The target is 50S ribosomal protein L22.

Target sequence: MRAQANNVRISHKHAMVLCNELKGMKLSRAEKFLQNMLDKKENIEGKFYTKASGTILALIKSAEANAKQKNNDVEKLIVKNIKSDLGYKFIRPRSRFKFRGKRGKMSNITVVLGE

Starting antibody Fv, numbered sequentially along each chain (H: heavy, L: light; target residues have no prefix): VH: QVQLQQSGAELVKPGASVKLSCKASGYTSSFLFIYWVKQRPGQGLEWIGEINTNNGKANFNEKFKSKATLTVDKSSSTAYMQLSSLTSEDSAVYYCTRGRLLKYWGQGTLVTVSA VL: DIQMTQSPASLSVSVGETVTITCRASENIDGLLAWYQQKQGKSPQLLVYAADERADGVPSRFSGSGSGTQYSLKINSLQSEDFGSYYCQHYDDYRRTFGGGTKLEIK

Predicted complex (target, then binder):
């Protein structure tokens, strides 16, 4: 089961850190790990990666819901693949002070669940 | 790219202890666990254990629970494994790895236990 | 603990042949299995995870399969750089068990 989120406003670098931890995890473990990051019960070397964790958890939950709709046994699902690719956004001249940070790198996140 | 640099070869006497180091460098992403693996000459791989870099909690293969002690120094990105009460059975190459899928491996440290 | 029984222990084959290596787990491991390649004098390298997912940069001639207690690594059209040792590993949250290894040698 595949789900994808294109050009989301999260750091590609932060997404890669989480993807590296999540690959090959059982689905239930991956969801617990990400929820613990959001609840600040877990961190990776002092960072919580809150925005990336929330985005990826939502994407994983979407893939899980699709799997349930197809009568897959979600307790057997594994994160078969999860990756972040660079999205691109052209930065145009405008009120830079007001929008600084909003023009950070975009990411394309892909999740594949399977048994 | 993550690079793991391990300490140099050790020649030690039976009954002594040795402390091996594993330093991560050349990479800005972080990992939650550091893993340790043993390989005797001409033999297969054995999992020793893991240490959580956040809280220092270690989990061990039961075979190594009384043999190995794992620690981490977050400020230097260095993990340590101390091997105690050395015997000839402890003569091996010891690897550190990072990533849940053991994607990144150090070069190994040869420990030779000889009278 | 989970035991991993890997076979064969060694295999002599020629370049261009197809090889299959097997691992049997003492209990169901739900596809939580990886394969590693170790060339002589080098550190191991990840080939496959989650039973059948190739790691980045691994040639398509390597394929993993299996479920439950039975798992295989297949190497199609063997290349000269493929000789070395291969290990399966069961992994979970807290435990890891390597198979005994398979040494792949030039015939």
């Amino acid at each position: 089961m595949r789900a994808q989120a294109n050009n989301v406003r999260i750091s590609h670098k932060h997404a890669m850190v989480l993807c590296n931890e999540l690959k090959g995890m059982k689905l239930s473990r991956a969801e617990k790990f990400l929820q613990n990051m959001l609840d600040k019960k877990e961190n990776i070397e002092g960072k919580f990666y809150t925005k990336a964790s929330g985005t990826i958890l939502a994407l994983i939950k979407s893939a899980e819901a699709n799997a349930k709709q197809k009568n897959n046994d979600v307790e057997k699902l594994i994160v078969k693949n999860i990756k972040s690719d660079l999205g691109y956004k052209f930065i145009r001249p405008r009120s830079r002070f007001k929008f600084r940070g909003k023009r950070g790198k975009m990411s394309n996140i892909t999740v594949v669940l399977g048994e | 790219q993550v690079q793991l640099q391990q300490s140099g070869a050790e020649l030690v006497k039976p009954g002594a202890s040795v402390k091996l180091s594993c330093k991560a460098s050349g990479y800005t992403s972080s990992f939650l666990f550091i893993y340790w693996v043993k390989q005797r000459p001409g033999q297969g791989l054995e999992w020793i254990g893991e240490i959580n870099t956040n809280n220092g909690k270690a989990n061990f293969n039961e075979k190594f629970k009384s043999k190995a002690t794992l620690t981490v120094d977050k400020s230097s990105s260095t993990a340590y494994m101390q091997l105690s009460s050395l015997t000839s059975e402890d003569s091996a190459v010891y690897y550190c790895t990072r990533g849940r899928l053991l994607k990144y491996w150090g070069q190994g440290t040869l420990v030779t236990v000889s009278a | 603990d989970i035991q991993m029984t890997q076979s064969p222990a060694s295999l002599s084959v020629s370049v261009g042949e197809t090889v299959t290596i097997t691992c049997r787990a003492s209990e169901n491991i739900d596809g939580l299995l990886a394969w590693y390649q170790q060339k002589q004098g080098k550190s191991p390298q990840l080939l496959v995870y989650a039973a059948d997912e190739r790691a980045d940069g691994v040639p398509s001639r390597f394929s993993g399969s299996g479920s439950g207690t039975q798992y295989s690594l297949k190497i199609n059209s063997l290349q000269s750089e493929d000789f070395g040792s291969y290990y399966c590993q069961h992994y979970d949250d807290y435990r890891r068990t390597f198979g005994g290894g398979t040494k792949l040698e030039i015939k």

All structures and binding outcomes described here were predicted by computation, and none was measured experimentally.

## Design 1

H:Tyr27→Asn replaced a residue with no consistent target contact, and L:Leu32→Lys replaced one that rested against the target's Ile78. The pair was far inferior by the score to the starting design, which remained the incumbent, or best so far.

No reliable binding pose emerged. A lysine may be unwelcome beside hydrophobic Ile78 and positively charged Lys26, although the heavy-chain replacement could also have been responsible.

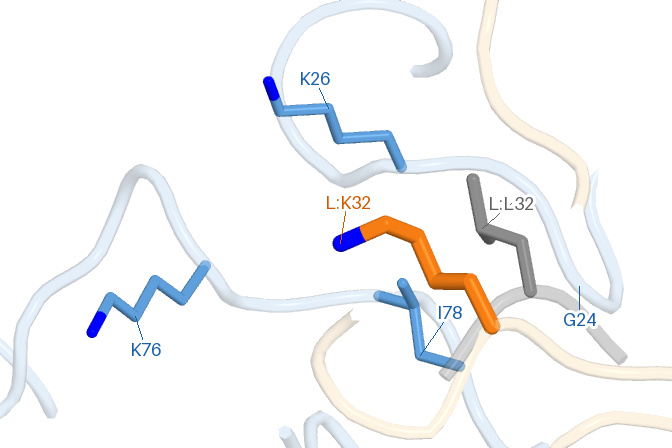
L:Leu32→Lys is shown near Lys26 and Ile78, with the old side chain gray, the new one orange and target residues blue. Here and below, any dashes link polar atoms that lie close in one sampled model; the text counts only contacts that most of the models share.

## Design 2

H:Leu101→Trp enlarged a CDR-H3 residue that lay against Lys23. This was predicted to weaken binding greatly.

The antibody could no longer be placed on the target with confidence. Leucine can fit along the hydrocarbon stem of a lysine, and the space there was probably too tight for a broad indole ring.

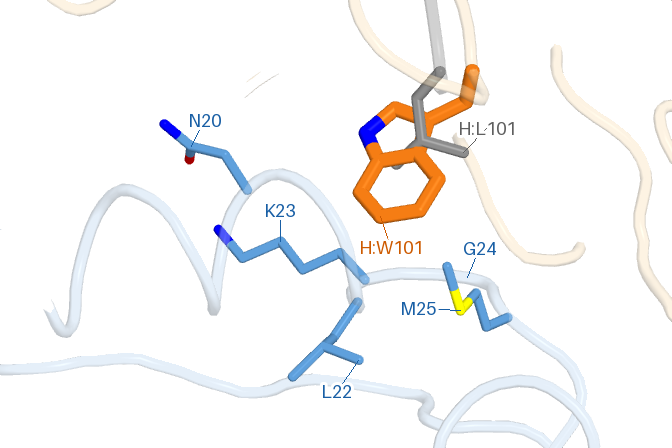
H:Leu101→Trp is overlaid on the incumbent's pose beside Lys23, Gly24 and Met25.

## Design 3

L:Gly31→Pro altered a CDR-L1 residue that only grazed Ile78. The design was inferior by the score.

The antibody adopted a different pose, with the proline against Lys13 and Met16. Proline restricts the backbone far more than glycine and may have reshaped the loop. Its new contacts belonged to a different arrangement, so they were not simple additions to the old interface.

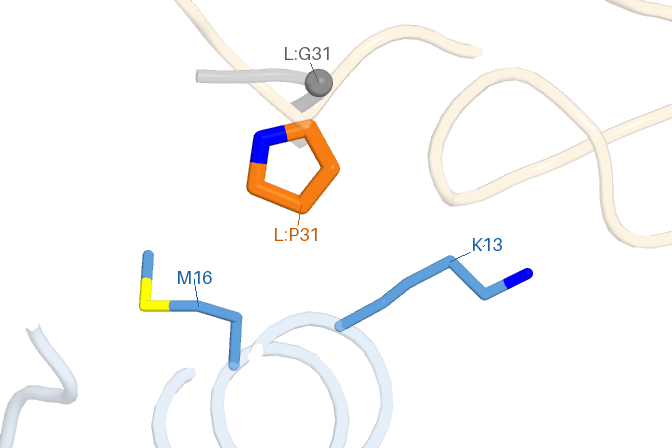
L:Gly31→Pro appears beside Lys13 and Met16, with the old binder overlaid on the new pose.

## Design 4

L:Tyr49→His came with L:Asp56→Phe. The framework tyrosine had covered Lys23 and Gly24 and hydrogen-bonded to the Lys80 backbone, while the aspartate had no lasting contact. Predicted binding was much weaker.

The complex had no dependable pose. The shorter histidine probably could not reproduce both the tyrosine's packing and its hydrogen bond, though the new phenylalanine may have contributed.

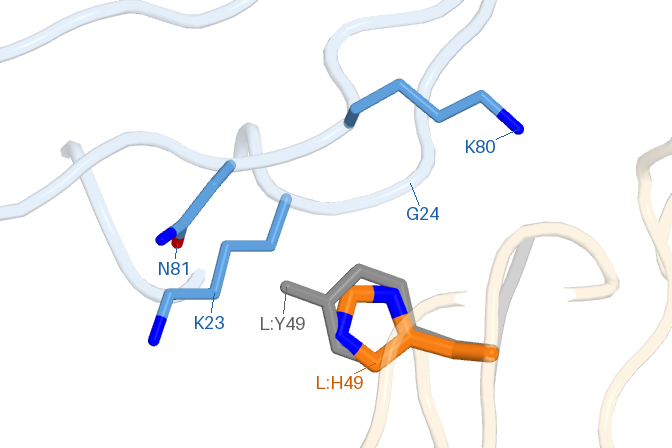
L:Tyr49→His is superimposed on the incumbent's pose near Lys23, Gly24 and Lys80.

## Design 5

H:Leu32→Phe changed a CDR-H1 residue that touched Glu42 and hydrogen-bonded through its own backbone to Glu21. By the score, the result was far inferior.

The ring contacted Glu42, Asn43 and Ile44, but the hydrogen bond disappeared, as did the contact of H:Arg100 with Glu21. The extra bulk seems to have pushed the heavy chain away from that glutamate.

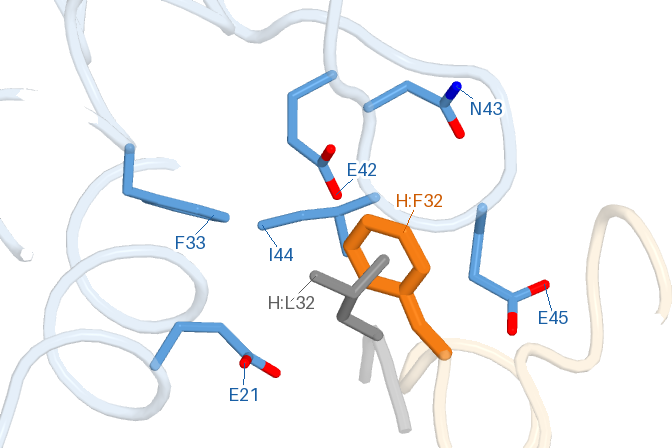
H:Leu32→Phe is shown among Glu21, Glu42, Asn43 and Ile44.

## Design 6

L:Leu32→Tyr and L:Tyr91→Ser replaced, respectively, the leucine against Ile78 and a CDR-L3 tyrosine that hydrogen-bonded to the Gly24 backbone. Together they were predicted to weaken binding sharply.

No convincing pose was found. Serine retains a hydroxyl but lacks tyrosine's reach, and the new ring may have crowded Ile78. Either could account for the loss.

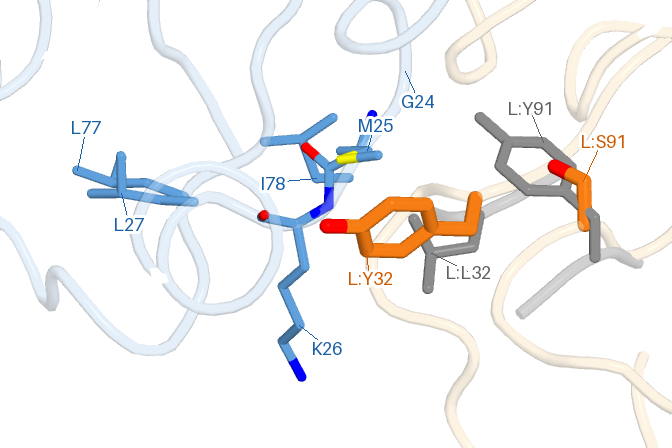
L:Leu32→Tyr and L:Tyr91→Ser are overlaid on the incumbent's pose near Gly24, Lys26 and Ile78.

## Design 7

H:Thr28→Ser trimmed a residue that brushed Lys13, while H:Leu101→Phe changed the leucine against Lys23. The combination proved far inferior by the score.

Its pose was uncertain. The resemblance to Design 2 suggests that aromatic rings fit poorly at H:101, although the threonine replacement was not tested separately.

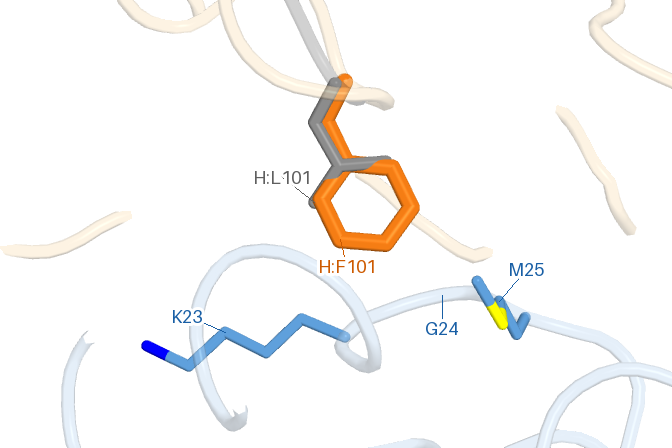
H:Leu101→Phe is placed on the incumbent's pose beside Lys23, Gly24 and Met25.

## Design 8

H:Ser30→Phe enlarged a residue touching Glu45, and L:Tyr91→Gly removed the side chain bonded to Gly24. These replacements were predicted to weaken binding.

The phenylalanine lay against Lys13 and Val17, while the glycine made no regular contact. H:Arg98 lost its salt bridge to Glu45. H:Arg100 left Glu21 and bonded to the Gly24 backbone, coming close to the target's Arg29. A lost attraction and a new repulsion may have outweighed the added packing.

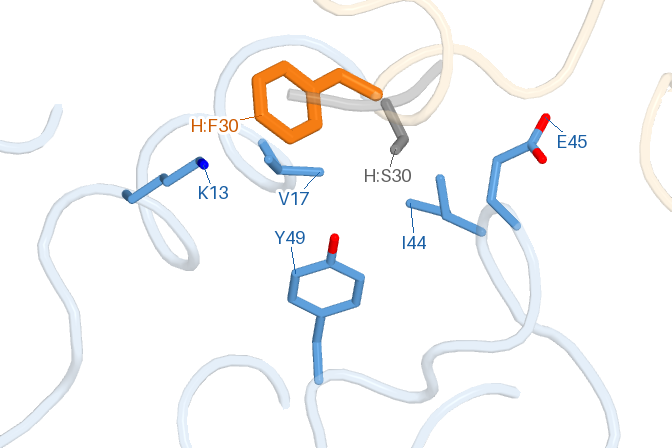
H:Ser30→Phe is shown with Lys13, Val17 and Glu45.

## Design 9

H:Ser30→Ala was combined with H:Arg100→Asn. The serine had touched Glu45, and the arginine had lain against Glu21 and Met25. This design was superior by the score and became the incumbent, carrying both replacements forward.

The alanine met Val17, the asparagine hydrogen-bonded to the Lys23 backbone, and L:Tyr91 gained packing against Gly24. A methyl group suits valine, and a neutral amide can bond to backbone without bringing positive charge near Lys23 and Arg29. Either replacement, or both, could have supplied the gain.

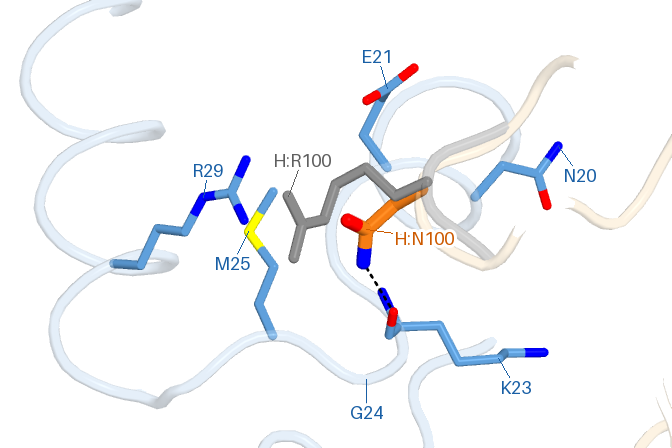
H:Arg100→Asn is shown among Glu21, Lys23, Met25 and Arg29.

## Design 10

L:Asp30→Gln changed a residue that, in the new incumbent, only skimmed Lys26, Lys76 and Ile78. L:Leu32→Phe changed the leucine against Ile78. Binding was predicted to weaken greatly.

The glutamine grazed Ile78, and the phenylalanine contacted Lys26 and Ile78. L:Ala50 gained packing against Lys80 and L:Asp56 a salt bridge to Lys23, while H:Ala30 left Val17. These contacts do not readily explain so large a drop.

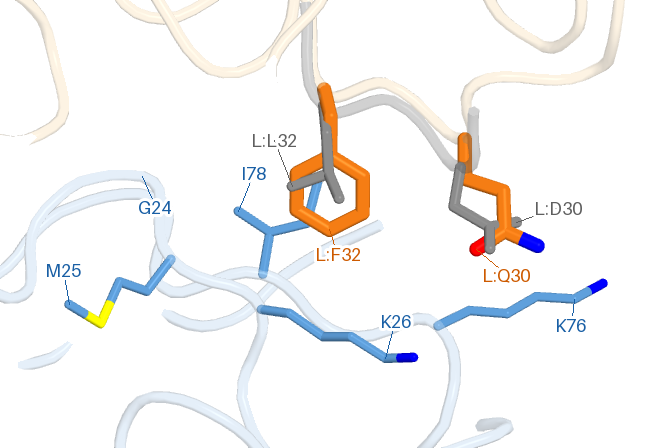
L:Leu32→Phe and L:Asp30→Gln appear beside Lys26, Lys76 and Ile78.

## Design 11

H:Leu32→Ser and L:Tyr91→Asn shortened two interface residues. The leucine had contacted Phe33 and Glu42, with its backbone bonded to Glu21, and the tyrosine had both packed against and bonded to Gly24. The pair was inferior by the score.

The serine bonded to the Asn43 backbone instead, and the asparagine found no stable partner. Contacts formed elsewhere with Glu45, Met25 and Lys26, but H:Tyr27 left Lys13 and H:Ala30 left Val17. The small polar side chains probably could not replace the lost packing.

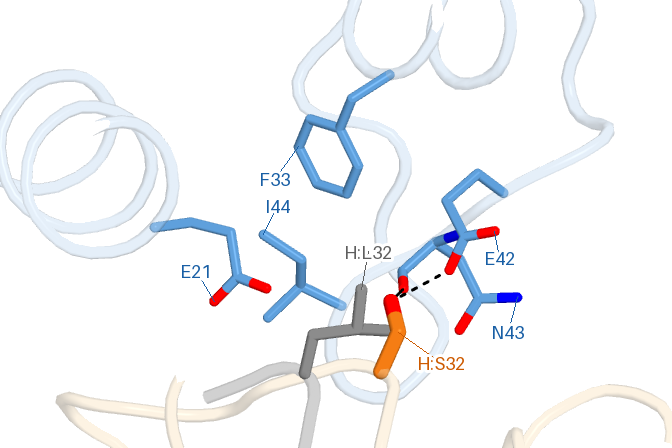
H:Leu32→Ser is shown with Glu21, Phe33, Glu42 and Asn43.

## Design 12

H:Ala30→Asn put an amide in place of the methyl group against Val17. Predicted binding was essentially unchanged, and the incumbent kept its alanine.

The asparagine made only glancing contact with Val17 and Ile44, suggesting that close packing from this position was not essential.

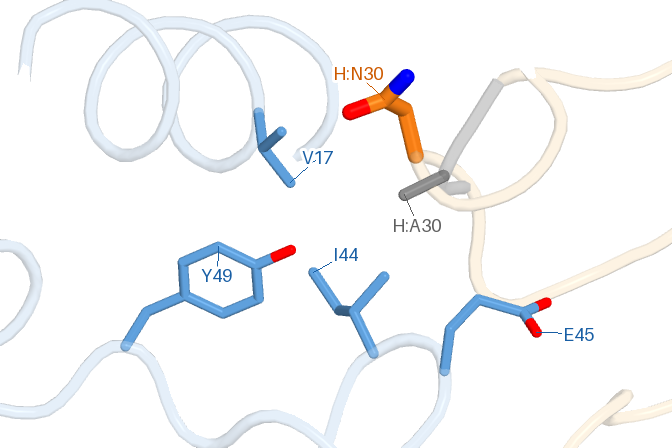
H:Ala30→Asn appears near Val17 and Ile44.

## Design 13

L:Asp30→Glu lengthened the acidic residue that loosely contacted Lys26, Lys76 and Ile78. It was about level with the incumbent by the score and was not retained.

The glutamate formed a salt bridge with Lys26, while H:Tyr27 lost its contact with Lys13. The two changes may have cancelled, or the bridge may have been worth little, as is common where water competes for the charges.

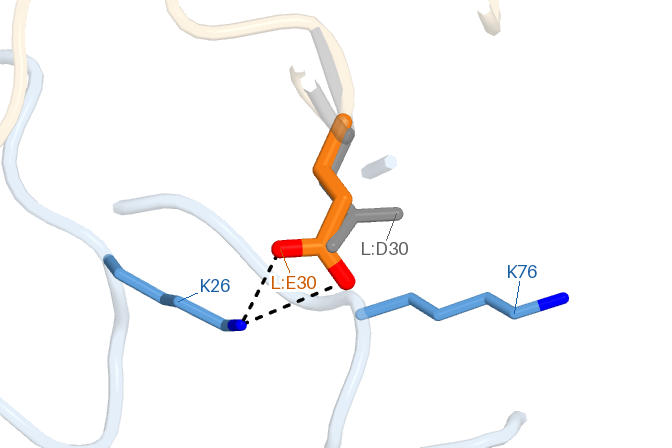
L:Asp30→Glu is shown beside Lys26 and Lys76.

## Design 14

H:Asn54→Asp accompanied L:Tyr49→Phe. The asparagine had hydrogen-bonded to Glu42 and Asn43 and rested against the latter. The tyrosine had covered Lys23 and Gly24 and bonded to the Lys80 backbone. The design was far inferior by the score.

Both new residues preserved the packing, and L:Ala50 gained some against Lys80, but the hydrogen bonds to Glu42 and the Lys80 backbone were lost. The missing tyrosine hydroxyl and a new negative charge near Glu42 are both plausible causes. Similar shape does not guarantee similar interactions.

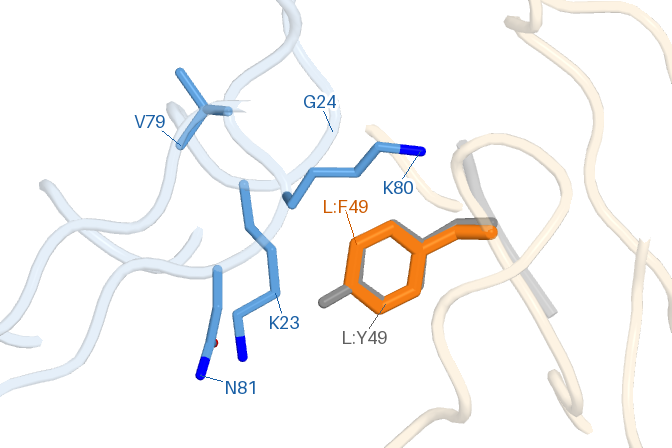
L:Tyr49→Phe is shown with Lys23, Gly24 and Lys80.

## Design 15

H:Leu101→Tyr changed the leucine against Lys23, and L:Tyr91→Leu changed the tyrosine that covered and bonded to Gly24. A large weakening of binding was predicted.

No pose could be assigned confidently, as with the other aromatic replacements at H:101. Crowding was again a likely cause, perhaps compounded by the loss of the hydroxyl at L:91.

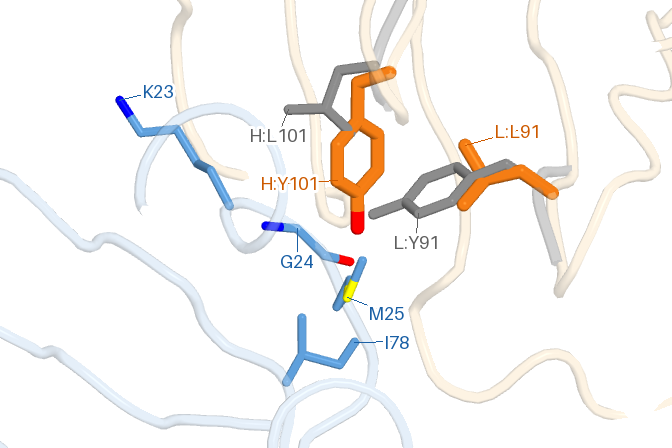
H:Leu101→Tyr and L:Tyr91→Leu are overlaid on the incumbent's pose near Lys23, Gly24 and Met25.

## Design 16

H:Asn52→Arg replaced a CDR-H2 residue that scarcely reached Glu42. It was predicted to strengthen binding, and the design became the incumbent.

The arginine formed a salt bridge with Glu42. In addition, the backbone of H:Phe31 bonded to Glu45, and H:Leu32 gained packing against Glu21. As the only replacement, arginine earned the credit, probably because it had both the length and the charge to engage this acidic loop.

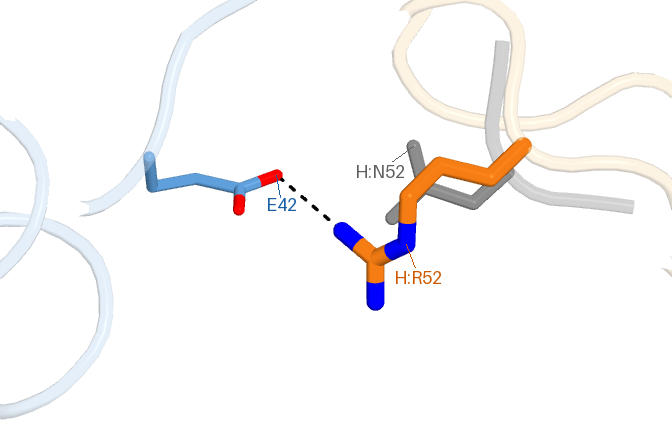
H:Asn52→Arg is shown beside Glu42.

## Design 17

H:Asn54→Gly removed a side chain that touched and hydrogen-bonded to Asn43, while L:Glu53→Gln neutralized a residue lying against Lys80. Superior by the score, this design took over as the incumbent with both replacements.

The glycine bonded to Asn43 through its backbone, and the glutamine stayed against Lys80. H:Arg52 added packing against Glu42, H:Thr53 bonded to the Glu45 backbone, and framework H:Lys74 reached Glu45. Glycine may have let CDR-H2 settle closer to the target, though its effect was not separated from the glutamine's.

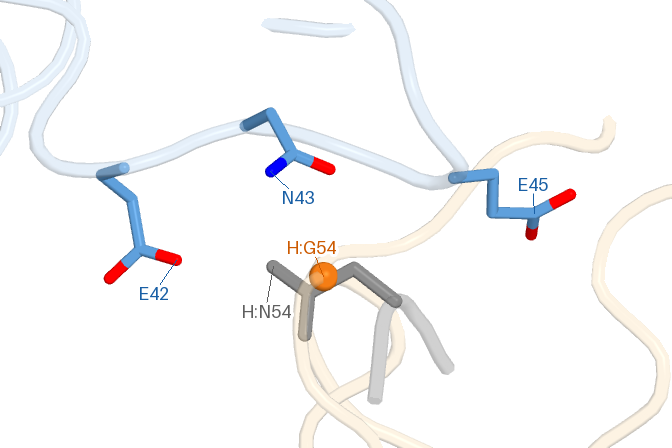
H:Asn54→Gly appears with Glu42, Asn43 and Glu45.

## Design 18

H:Gly54→Ala added a methyl group to the residue whose backbone bonded to Asn43, and L:Asp92→Glu extended one that brushed Arg29. Predicted binding stayed about the same, so neither replacement was kept.

The alanine traded the hydrogen bond for packing against Asn43, and the glutamate had no persistent contact. H:Ala30 reached Glu45 and H:Asn100 bonded to the Glu21 backbone, whereas H:Ser77 lost its bond to Glu45 and L:Asp93 its packing and salt bridge with Arg29. Gains and losses apparently balanced.

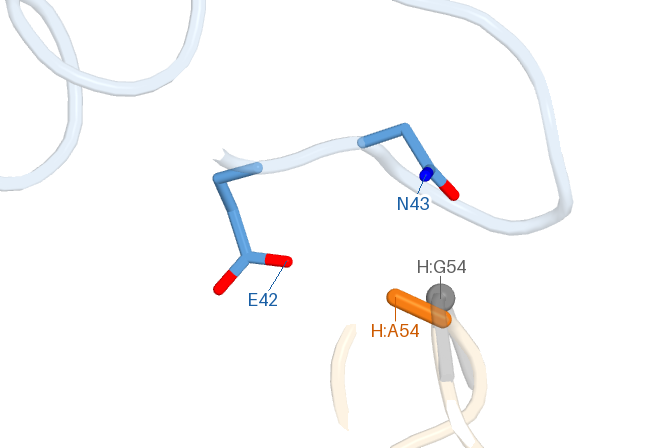
H:Gly54→Ala is shown next to Glu42 and Asn43.

## The final incumbent

Design 17 was the best overall, far superior to the start by the score and with a confidently predicted interface. It carried H:Ser30→Ala, H:Asn52→Arg, H:Asn54→Gly, H:Arg100→Asn and L:Glu53→Gln.

Final sequence: VH: QVQLQQSGAELVKPGASVKLSCKASGYTSAFLFIYWVKQRPGQGLEWIGEIRTGNGKANFNEKFKSKATLTVDKSSSTAYMQLSSLTSEDSAVYYCTRGNLLKYWGQGTLVTVSA VL: DIQMTQSPASLSVSVGETVTITCRASENIDGLLAWYQQKQGKSPQLLVYAADQRADGVPSRFSGSGSGTQYSLKINSLQSEDFGSYYCQHYDDYRRTFGGGTKLEIK

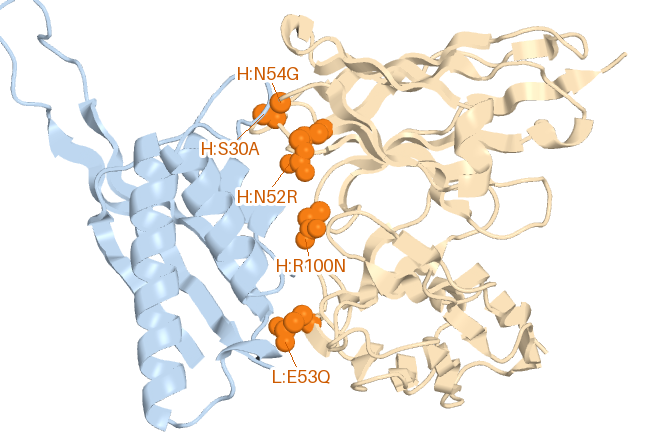
The whole final complex is shown with the target pale blue, the binder pale orange and the side chains that differ from the start as orange spheres.

## What the predictions favored

At the target's acidic loop from Glu42 to Glu45, the predictions favored a long, positive side chain at H:52, the only gain traced to a single replacement. Glycine or alanine suited H:54, and backbone hydrogen bonds supplied much of the contact nearby. Leucine was preferred at H:32, where it fitted among Glu21, Phe33, Glu42 and Ile44.

Around Lys23 and Gly24, the favored arrangement combined leucine at H:101 with side chains able to bond to the target's backbone: neutral asparagine at H:100 and tyrosines at L:49 and L:91. Every design that replaced either tyrosine fared worse, although each also carried a second replacement.

Elsewhere, the best design kept L:Leu32 against Ile78 and paired L:Asp30, L:Asp52 and L:Asp93 with Lys26, Lys80 and Arg29, respectively. H:Tyr27 and H:Thr28 covered the helix at Lys13 and Met16. There was some latitude for asparagine at H:30 and glutamate at L:30.

The predictions argued most directly against aromatic bulk at H:101 or H:32 and proline at L:31. Paired replacements also cautioned against lysine or aromatic rings at L:32 and an acid at H:54. Overall, they favored preserving the interface leucines and tyrosines while adjusting size and charge at the positions around them.